# Fitting a nanobody to a helical, partly charged surface

How does a binder cover greasy side chains while satisfying the charges beside them? That is the problem on UPF0122 protein E7391_09355 from Eubacteriales, where a mostly helical site mixes leucine and tyrosine with acids, amides and lysines. Nothing here is measured in a laboratory: every structure and outcome is computed.

Target sequence, possibly one domain of the protein: MNKVKNLKISYLLDFYKNILPEKQYNALDLYYNEDLSLAEIASEVGITRQGVRDSIKRGESELLKLEEKLMLMKKLESIEEKVNDIKEALKSEDLNLVMQKIDITLDEIYK

Starting nanobody: QVQLVESGGGLVQPGRSLRLSCAASGYISPLSVLAWYRQAPGKQRELVASIRGSGITIFADSVKGRFTISRDNGKNTVYLQMNSLKPEDTAVYYCNVPLKDYWGQGTQVTVSS

Here is the predicted structure of the unmutated complex.
Amino acid sequence: MNKVKNLKISYLLDFYKNILPEKQYNALDLYYNEDLSLAEIASEVGITRQGVRDSIKRGESELLKLEEKLMLMKKLESIEEKVNDIKEALKSEDLNLVMQKIDITLDEIYK
Amino acid sequence: QVQLVESGGGLVQPGRSLRLSCAASGYISPLSVLAWYRQAPGKQRELVASIRGSGITIFADSVKGRFTISRDNGKNTVYLQMNSLKPEDTAVYYCNVPLKDYWGQGTQVTVSS
Repeated sequence: MNKVKNLKISYLLDFYKNILPEKQYNALDLYYNEDLSLAEIASEVGITRQGVRDSIKRGESELLKLEEKLMLMKKLESIEEKVNDIKEALKSEDLNLVMQKIDITLDEIYK
Repeated sequence: QVQLVESGGGLVQPGRSLRLSCAASGYISPLSVLAWYRQAPGKQRELVASIRGSGITIFADSVKGRFTISRDNGKNTVYLQMNSLKPEDTAVYYCNVPLKDYWGQGTQVTVSS
């Protein structure tokens, strides 16, 4: 039975792929980037479906631990949101508001 | 709060195509994951397709080769092209931003002769 792929993990994979052990990355790559099923990965790699599932679960757990400790995804989202606020402030032609939004964004970057 | 509005659903015969659209009322990160889910009566909601900012896609096995997904970040819009529709595709289709848990109201797709 196919489980629904975890879309948060697919997103985290882009941010943390270079930190993962190669074996865990390779299983996640086939599953989330190549969109293969567990059975297809097992056939490709030459191991059991349970071995594939175990490798994926370990990789997923590691990605969640990395984001919990590093907060890279959360920080980038916050900065992106604040940059979008600057873009919106430009539409008002209020330069003081624009400068305020820039300062807020810089504060987010530095903290 | 971003609102998602699906459109493009309807009644179609088997073998026909539909294109669903989902428009967001506000900013959606180009890096975000956008997804389509569906829910048939009496069944749990299931993933149909997703697309990442990189363009990488994931599909349910039941729709691979028949459905495609695309996004237009300039319009805050995601599309689901559904070809070779089958009665089993009958469901309410929901647009979703998984990382924010934003959901649309759904659009009905009915495939029946």

Numbering is sequential along each chain, not by an antibody scheme. All substitutions are in the binder, and each variant is made from and compared with the running best, initially the starting design.

## The hydrophobic patch and its rim

Problem: What do valine in place of Leu31 and threonine in place of Ile58 do to the interaction?

Solution: They are predicted to loosen it greatly. Leu31 only grazes target Tyr11, whereas Ile58 rests against target Lys5, Tyr32 and Asp35. Threonine offers less nonpolar surface there, a possible cause, but the variant has no reliable placement to inspect.

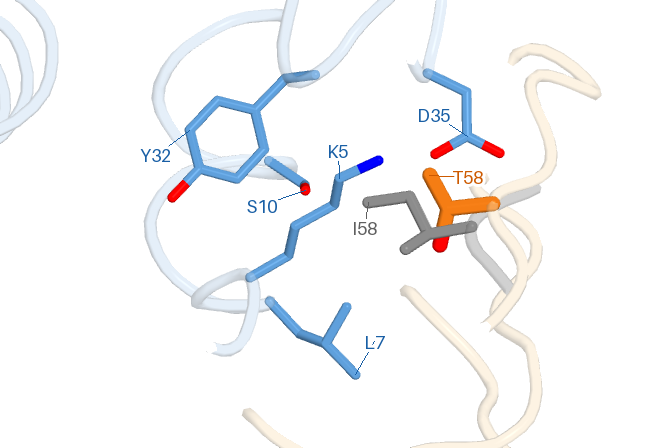
Threonine in place of Ile58 near target Lys5, Tyr32 and Asp35, with the old side chain gray, the new one orange and target residues blue. Each close-up shows one of several predicted models, with close polar atoms joined by dashes; only those that persist from model to model count as bonds in the text.

Problem: How do arginine in place of Leu31, leucine in place of Ile56 and tyrosine in place of Leu99 alter the interaction?

Solution: The modelled interaction is greatly diminished, with no dependable pose. In the running best, Ile56 meets target Asn33, and Leu99 lies against target Lys8 and Tyr11. The added charge or bulk may fit poorly.

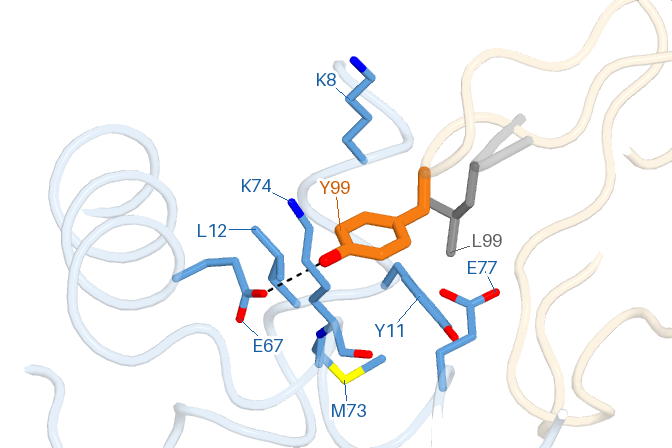
Tyrosine in place of Leu99 near target Lys8, Tyr11 and Glu77.

Problem: Which way does binding move with asparagine in place of Ile58 and phenylalanine in place of Leu99?

Solution: Downward: predicted binding deteriorates. Asn58 hydrogen-bonds to target Asp35 and the Tyr32 backbone but gives up isoleucine's packing on Lys5 and Tyr32. Phe99 additionally reaches target Leu7, while binder Val33 and Ser50 lose it. New hydrogen bonds, including two from the framework to target Asn2, apparently do not repay the lost packing.

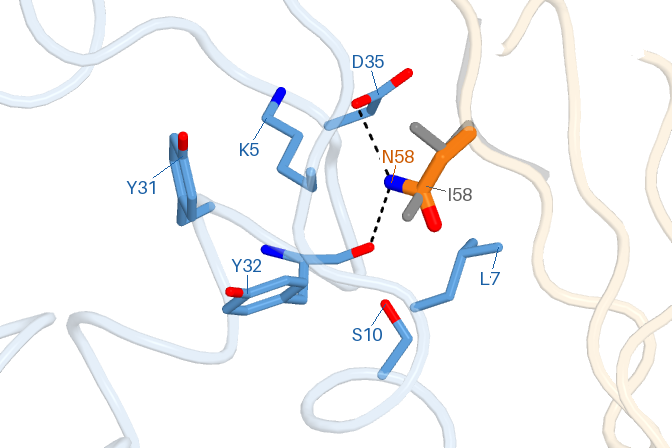
Asparagine in place of Ile58 near target Lys5, Tyr32 and Asp35.

Problem: What happens with isoleucine in place of both Pro30 and Ala35, and phenylalanine in place of Leu99?

Solution: The predicted interaction loosens greatly, and no convincing complex forms. Pro30 and Ala35 merely brush target Glu80 and Leu7, respectively. Enlarging them might disturb the binder's own shape, though contacts cannot settle that.

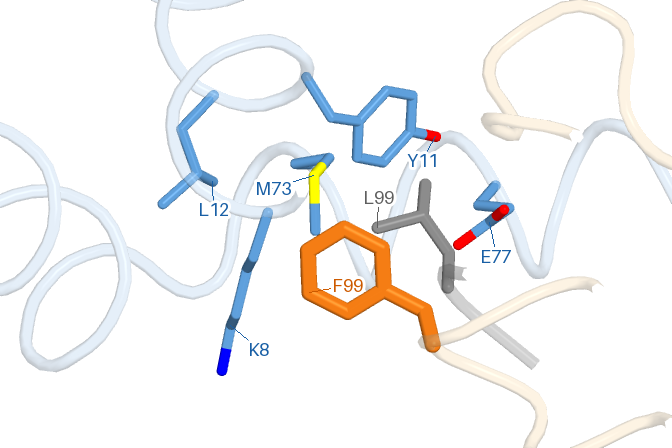
Phenylalanine in place of Leu99 near target Lys8 and Tyr11.

Problem: How is the interaction altered by isoleucine in place of Ser50, glycine in place of Ile58 and lysine in place of Leu99?

Solution: It is predicted to be much diminished, and the pose is uncertain. Isoleucine could crowd Ser50's spot against target Leu7, glycine removes a packing side chain, and lysine brings positive charge toward target Lys8. Any could contribute.

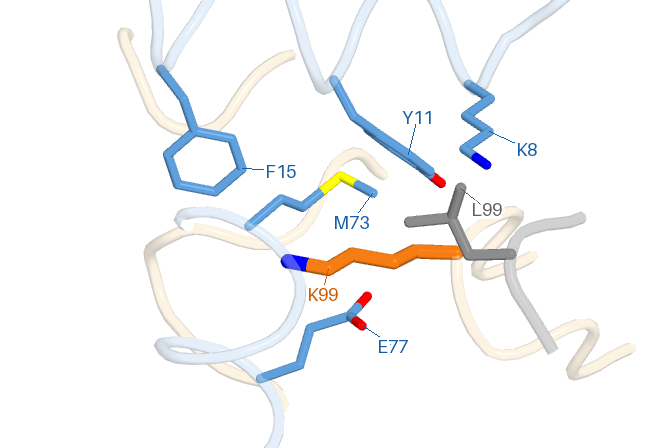
Lysine in place of Leu99 near target Lys8, Tyr11 and Glu77.

Problem: Where does binding go with isoleucine in place of Ser29, glycine in place of Ser32 and threonine in place of Ile58?

Solution: Sharply downward in the prediction, with no settled pose. Isoleucine cannot make Ser29's side-chain hydrogen bond to target Glu80, and glycine may slacken the loop beside target Tyr11. Threonine at 58 recurs, but again in company, so blame remains shared.

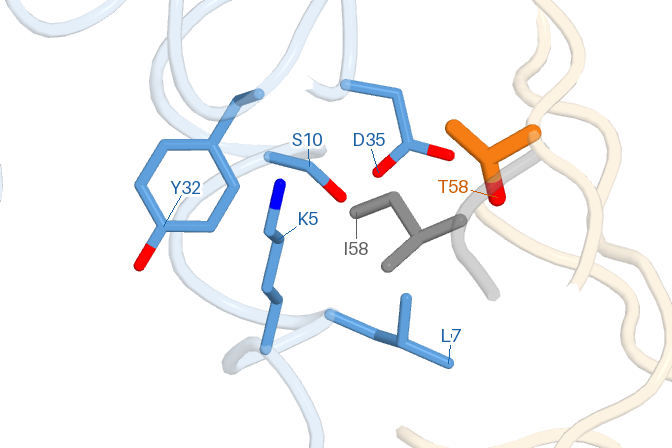
Threonine in place of Ile58 near target Lys5, Leu7, Tyr32 and Asp35.

## The CDR1 and CDR2 flanks

Problem: What do phenylalanine in place of Tyr27 and tyrosine in place of Ile56 do to the interaction?

Solution: They are predicted to tighten it, and this variant becomes the running best. Phe27 loses the hydrogen bond to target Glu80 but still lies against Glu80 and Asn84. Tyr56 keeps contact with target Asn33, where a flat ring may cover the amide better. Binder Ser54 gains a hydrogen bond to target Asp14, while Ile58 leaves target Tyr32. Neither substitution can claim the gain alone.

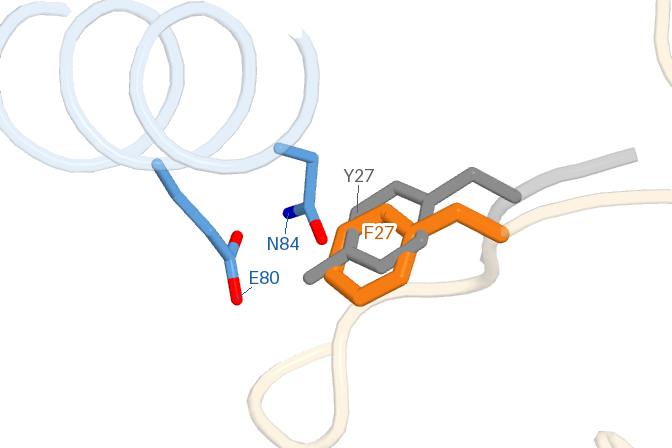
Phenylalanine in place of Tyr27 near target Glu80 and Asn84.

Problem: How do phenylalanine in place of Ile58 and proline in place of Phe59 alter the interaction?

Solution: The computed interaction is greatly diminished, leaving no trustworthy pose. Phe59 hydrogen-bonds to target Asp35 through its backbone, and proline has no backbone NH to donate. A ring at 58 may also fit poorly against target Lys5 and Asp35.

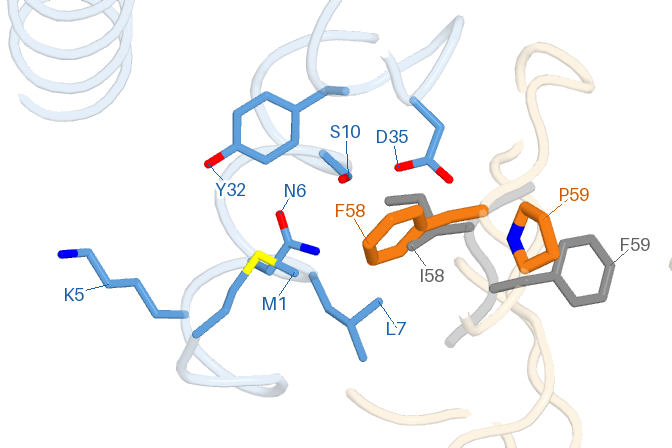
Phenylalanine in place of Ile58 and proline in place of Phe59 near target Lys5, Tyr32 and Asp35.

Problem: Which way does binding move with tyrosine in place of Phe27, isoleucine in place of Tyr56 and asparagine in place of Ile58?

Solution: Steeply downward, by prediction. Tyr27 hydrogen-bonds to target Glu80 and Asn84, Ile56 still meets Asn33, and Asn58 bonds to Asp35 and the Tyr32 backbone. However, binder Lys64 loses its salt bridge to Asp35, and both earlier substitutions are undone. Again, extra hydrogen bonds do not ensure a better design.

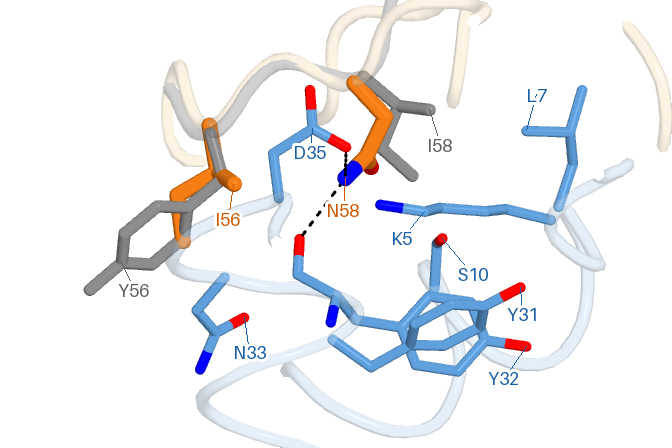
Asparagine in place of Ile58 and isoleucine in place of Tyr56 near target Tyr32, Asn33 and Asp35.

## Around target Tyr11, Asp14 and Asn33

Problem: What do proline in place of Ser32 and lysine in place of Arg52 do to the interaction?

Solution: They loosen it greatly in the model, which finds no firm placement. Arg52 forms a salt bridge with target Asp14 and hydrogen-bonds to Asn33 and the backbones of Ser10 and Tyr32. Lysine keeps the charge but probably cannot span these partners as arginine's broad guanidinium does. Proline may also distort CDR1.

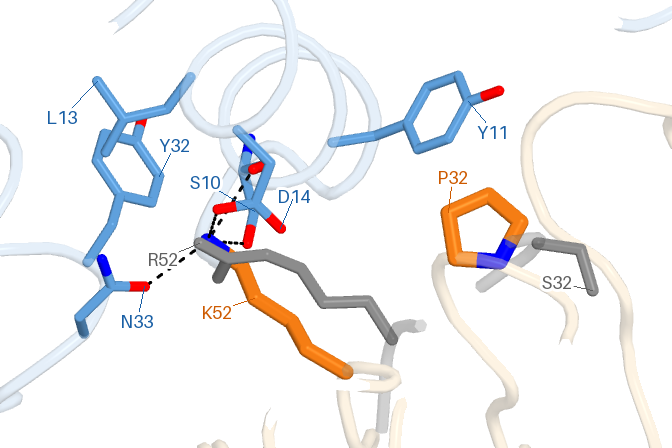
Lysine in place of Arg52 and proline in place of Ser32 near target Ser10, Tyr11, Asp14 and Asn33.

Problem: How is the interaction altered by tyrosine in place of Phe27, serine in place of Gly53 and glutamine in place of Tyr56?

Solution: It is expected to be much diminished, with no credible pose. Position 27 regains its hydroxyl, and glutamine removes the ring beside target Asn33. Gly53 makes no consistent target contact, but its flexibility might help CDR2 turn.

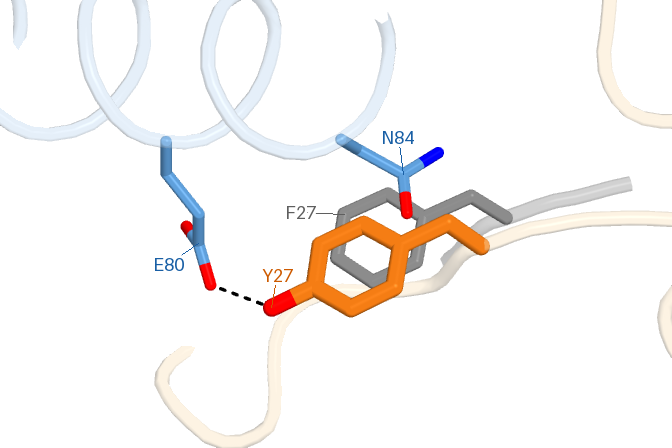
Tyrosine in place of Phe27 near target Glu80 and Asn84.

Problem: Where does binding go with asparagine in place of Ser29, threonine in place of Ser32 and phenylalanine in place of Tyr56?

Solution: Upward: predicted binding improves, and the running best takes all three substitutions. Asn29 hydrogen-bonds to target Tyr11, replacing serine's bond to Glu80. Thr32 still only skims Tyr11, and Phe56 stays against target Asn33, suggesting that the hydroxyl is dispensable. Binder Phe27 loses target Asn84, while binder Lys64 is no longer close to the like-charged target Lys5. The credit cannot be divided.

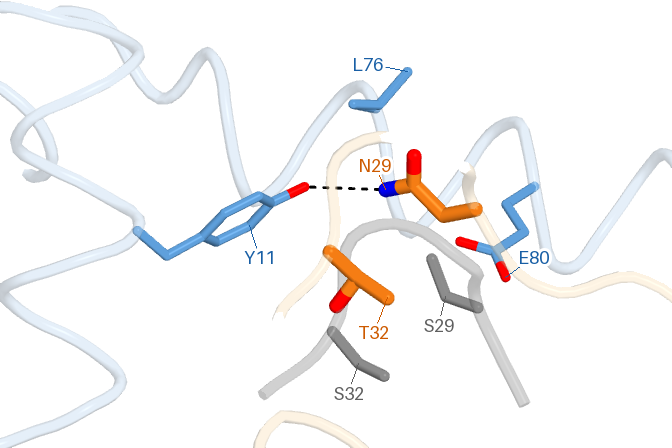
Asparagine in place of Ser29 and threonine in place of Ser32 near target Tyr11, Leu76 and Glu80.

Problem: What do aspartate in place of Phe56 and tyrosine in place of Phe59 do to the interaction?

Solution: They are predicted to loosen it. Asp56 still touches target Asn33 but puts negative charge near target Asp14, which loses its hydrogen bond from binder Ser54. Tyr59 preserves the backbone bond to target Asp35, and binder Asn29 gains contact with Glu80. Repulsion and the missing ring at 56 are the likelier causes.

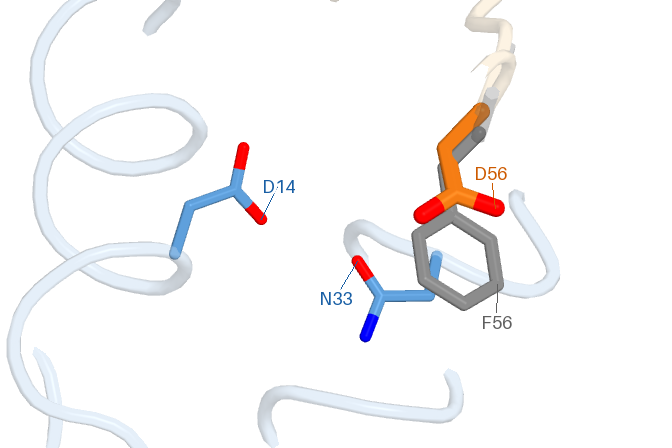
Aspartate in place of Phe56 near target Asp14 and Asn33.

Problem: How do leucine in place of Arg52, tyrosine in place of Ser54 and isoleucine in place of Leu99 alter the interaction?

Solution: The predicted interaction is greatly diminished, and its geometry is unresolved. Both Arg52 and Ser54 bond to target Asp14, so these substitutions probably strand that carboxylate. Isoleucine also changes the shape presented to target Lys8 and Tyr11.

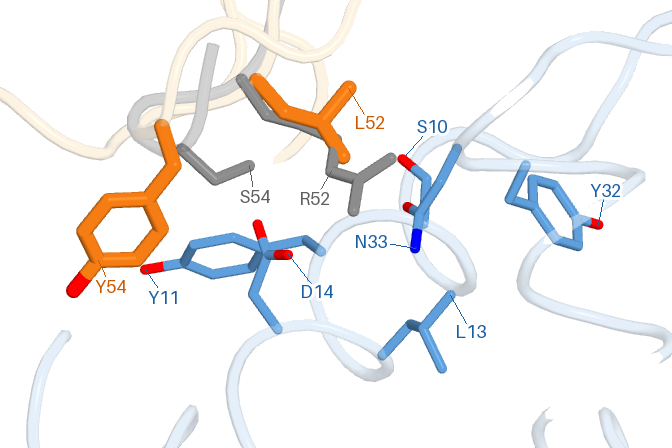
Leucine in place of Arg52 and tyrosine in place of Ser54, laid onto the earlier design's pose, near target Ser10, Asp14 and Asn33.

## The helix bearing target Glu80 and Glu81

Problem: Which way does binding move with leucine in place of Phe27, aspartate in place of Leu31 and tryptophan in place of Phe59?

Solution: Far downward in the computation, with no clear pose. Leucine removes the ring against target Glu80, and aspartate introduces charge where Leu31 lightly touches target Tyr11 and Leu76. Phe59 binds through its backbone, so its contacts say little about tryptophan's effect.

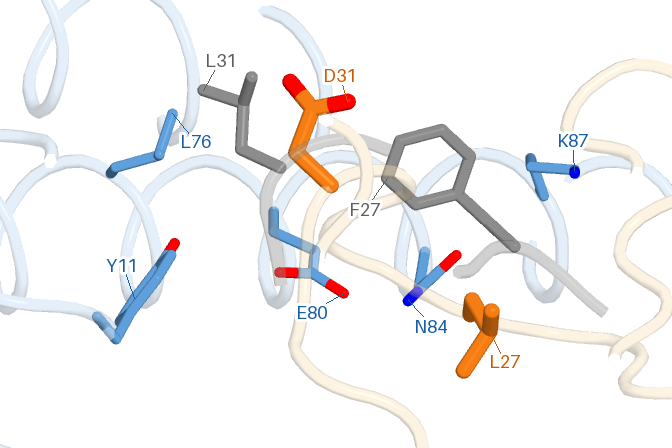
Leucine in place of Phe27 and aspartate in place of Leu31, laid onto the earlier design's pose, near target Tyr11, Leu76 and Glu80.

Problem: What do serine in place of Thr32 and histidine in place of Lys100 do to the interaction?

Solution: They are predicted to loosen it greatly, and no reliable complex emerges. Lys100 forms a salt bridge with target Glu81, which the shorter, mostly neutral histidine is unlikely to keep. Serine at 32 is tolerated in earlier designs, pointing toward histidine without proving the case.

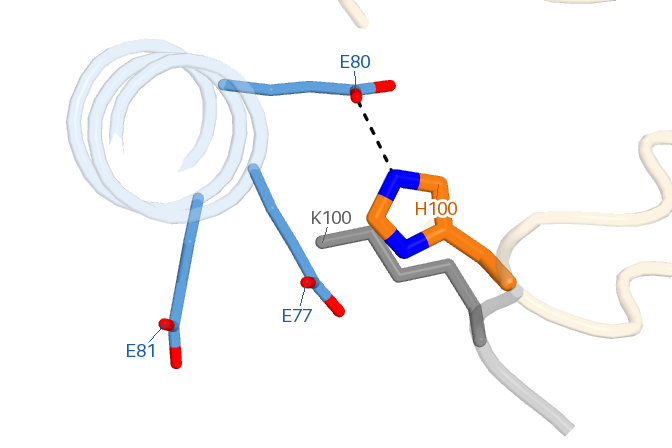
Histidine in place of Lys100 near target Glu77, Glu80 and Glu81.

## What the target asks of a binder

The overall best carries Phe27, Asn29, Thr32 and Phe56. Its predicted binding is far better than the start's, though confidence in the modelled interface is only moderate.

Its sequence: QVQLVESGGGLVQPGRSLRLSCAASGFINPLTVLAWYRQAPGKQRELVASIRGSGFTIFADSVKGRFTISRDNGKNTVYLQMNSLKPEDTAVYYCNVPLKDYWGQGTQVTVSS

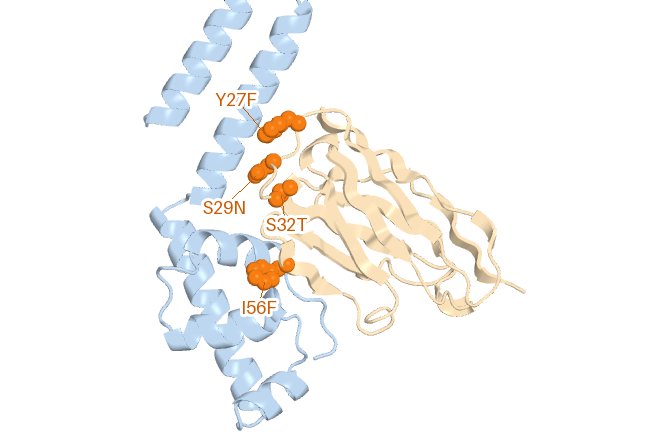
The whole final complex, with the target pale blue, the binder pale orange and the side chains that differ from the start as orange spheres.

Because substitutions always come in groups, preferences at single positions are inferences. The predictions favor compact packing over target Leu7, Lys8 and Tyr11, supplied by binder Val33, Leu47, Ser50, Pro98 and Leu99. They favor rings at 27 and 56, against target Glu80 and Asn33, with phenylalanine sufficient at both, and isoleucine at 58 against target Lys5 and Asp35.

Around that packing, they favor well-placed polar partners: Arg52 and Ser54 for target Asp14, Lys64 and the backbone of residue 59 for Asp35, Lys100 for Glu81, and Asn29 for Tyr11. They argue against negative charge near Asp14, proline at 59, replacing Arg52 or Leu99, and trading Ile58 for extra hydrogen bonds.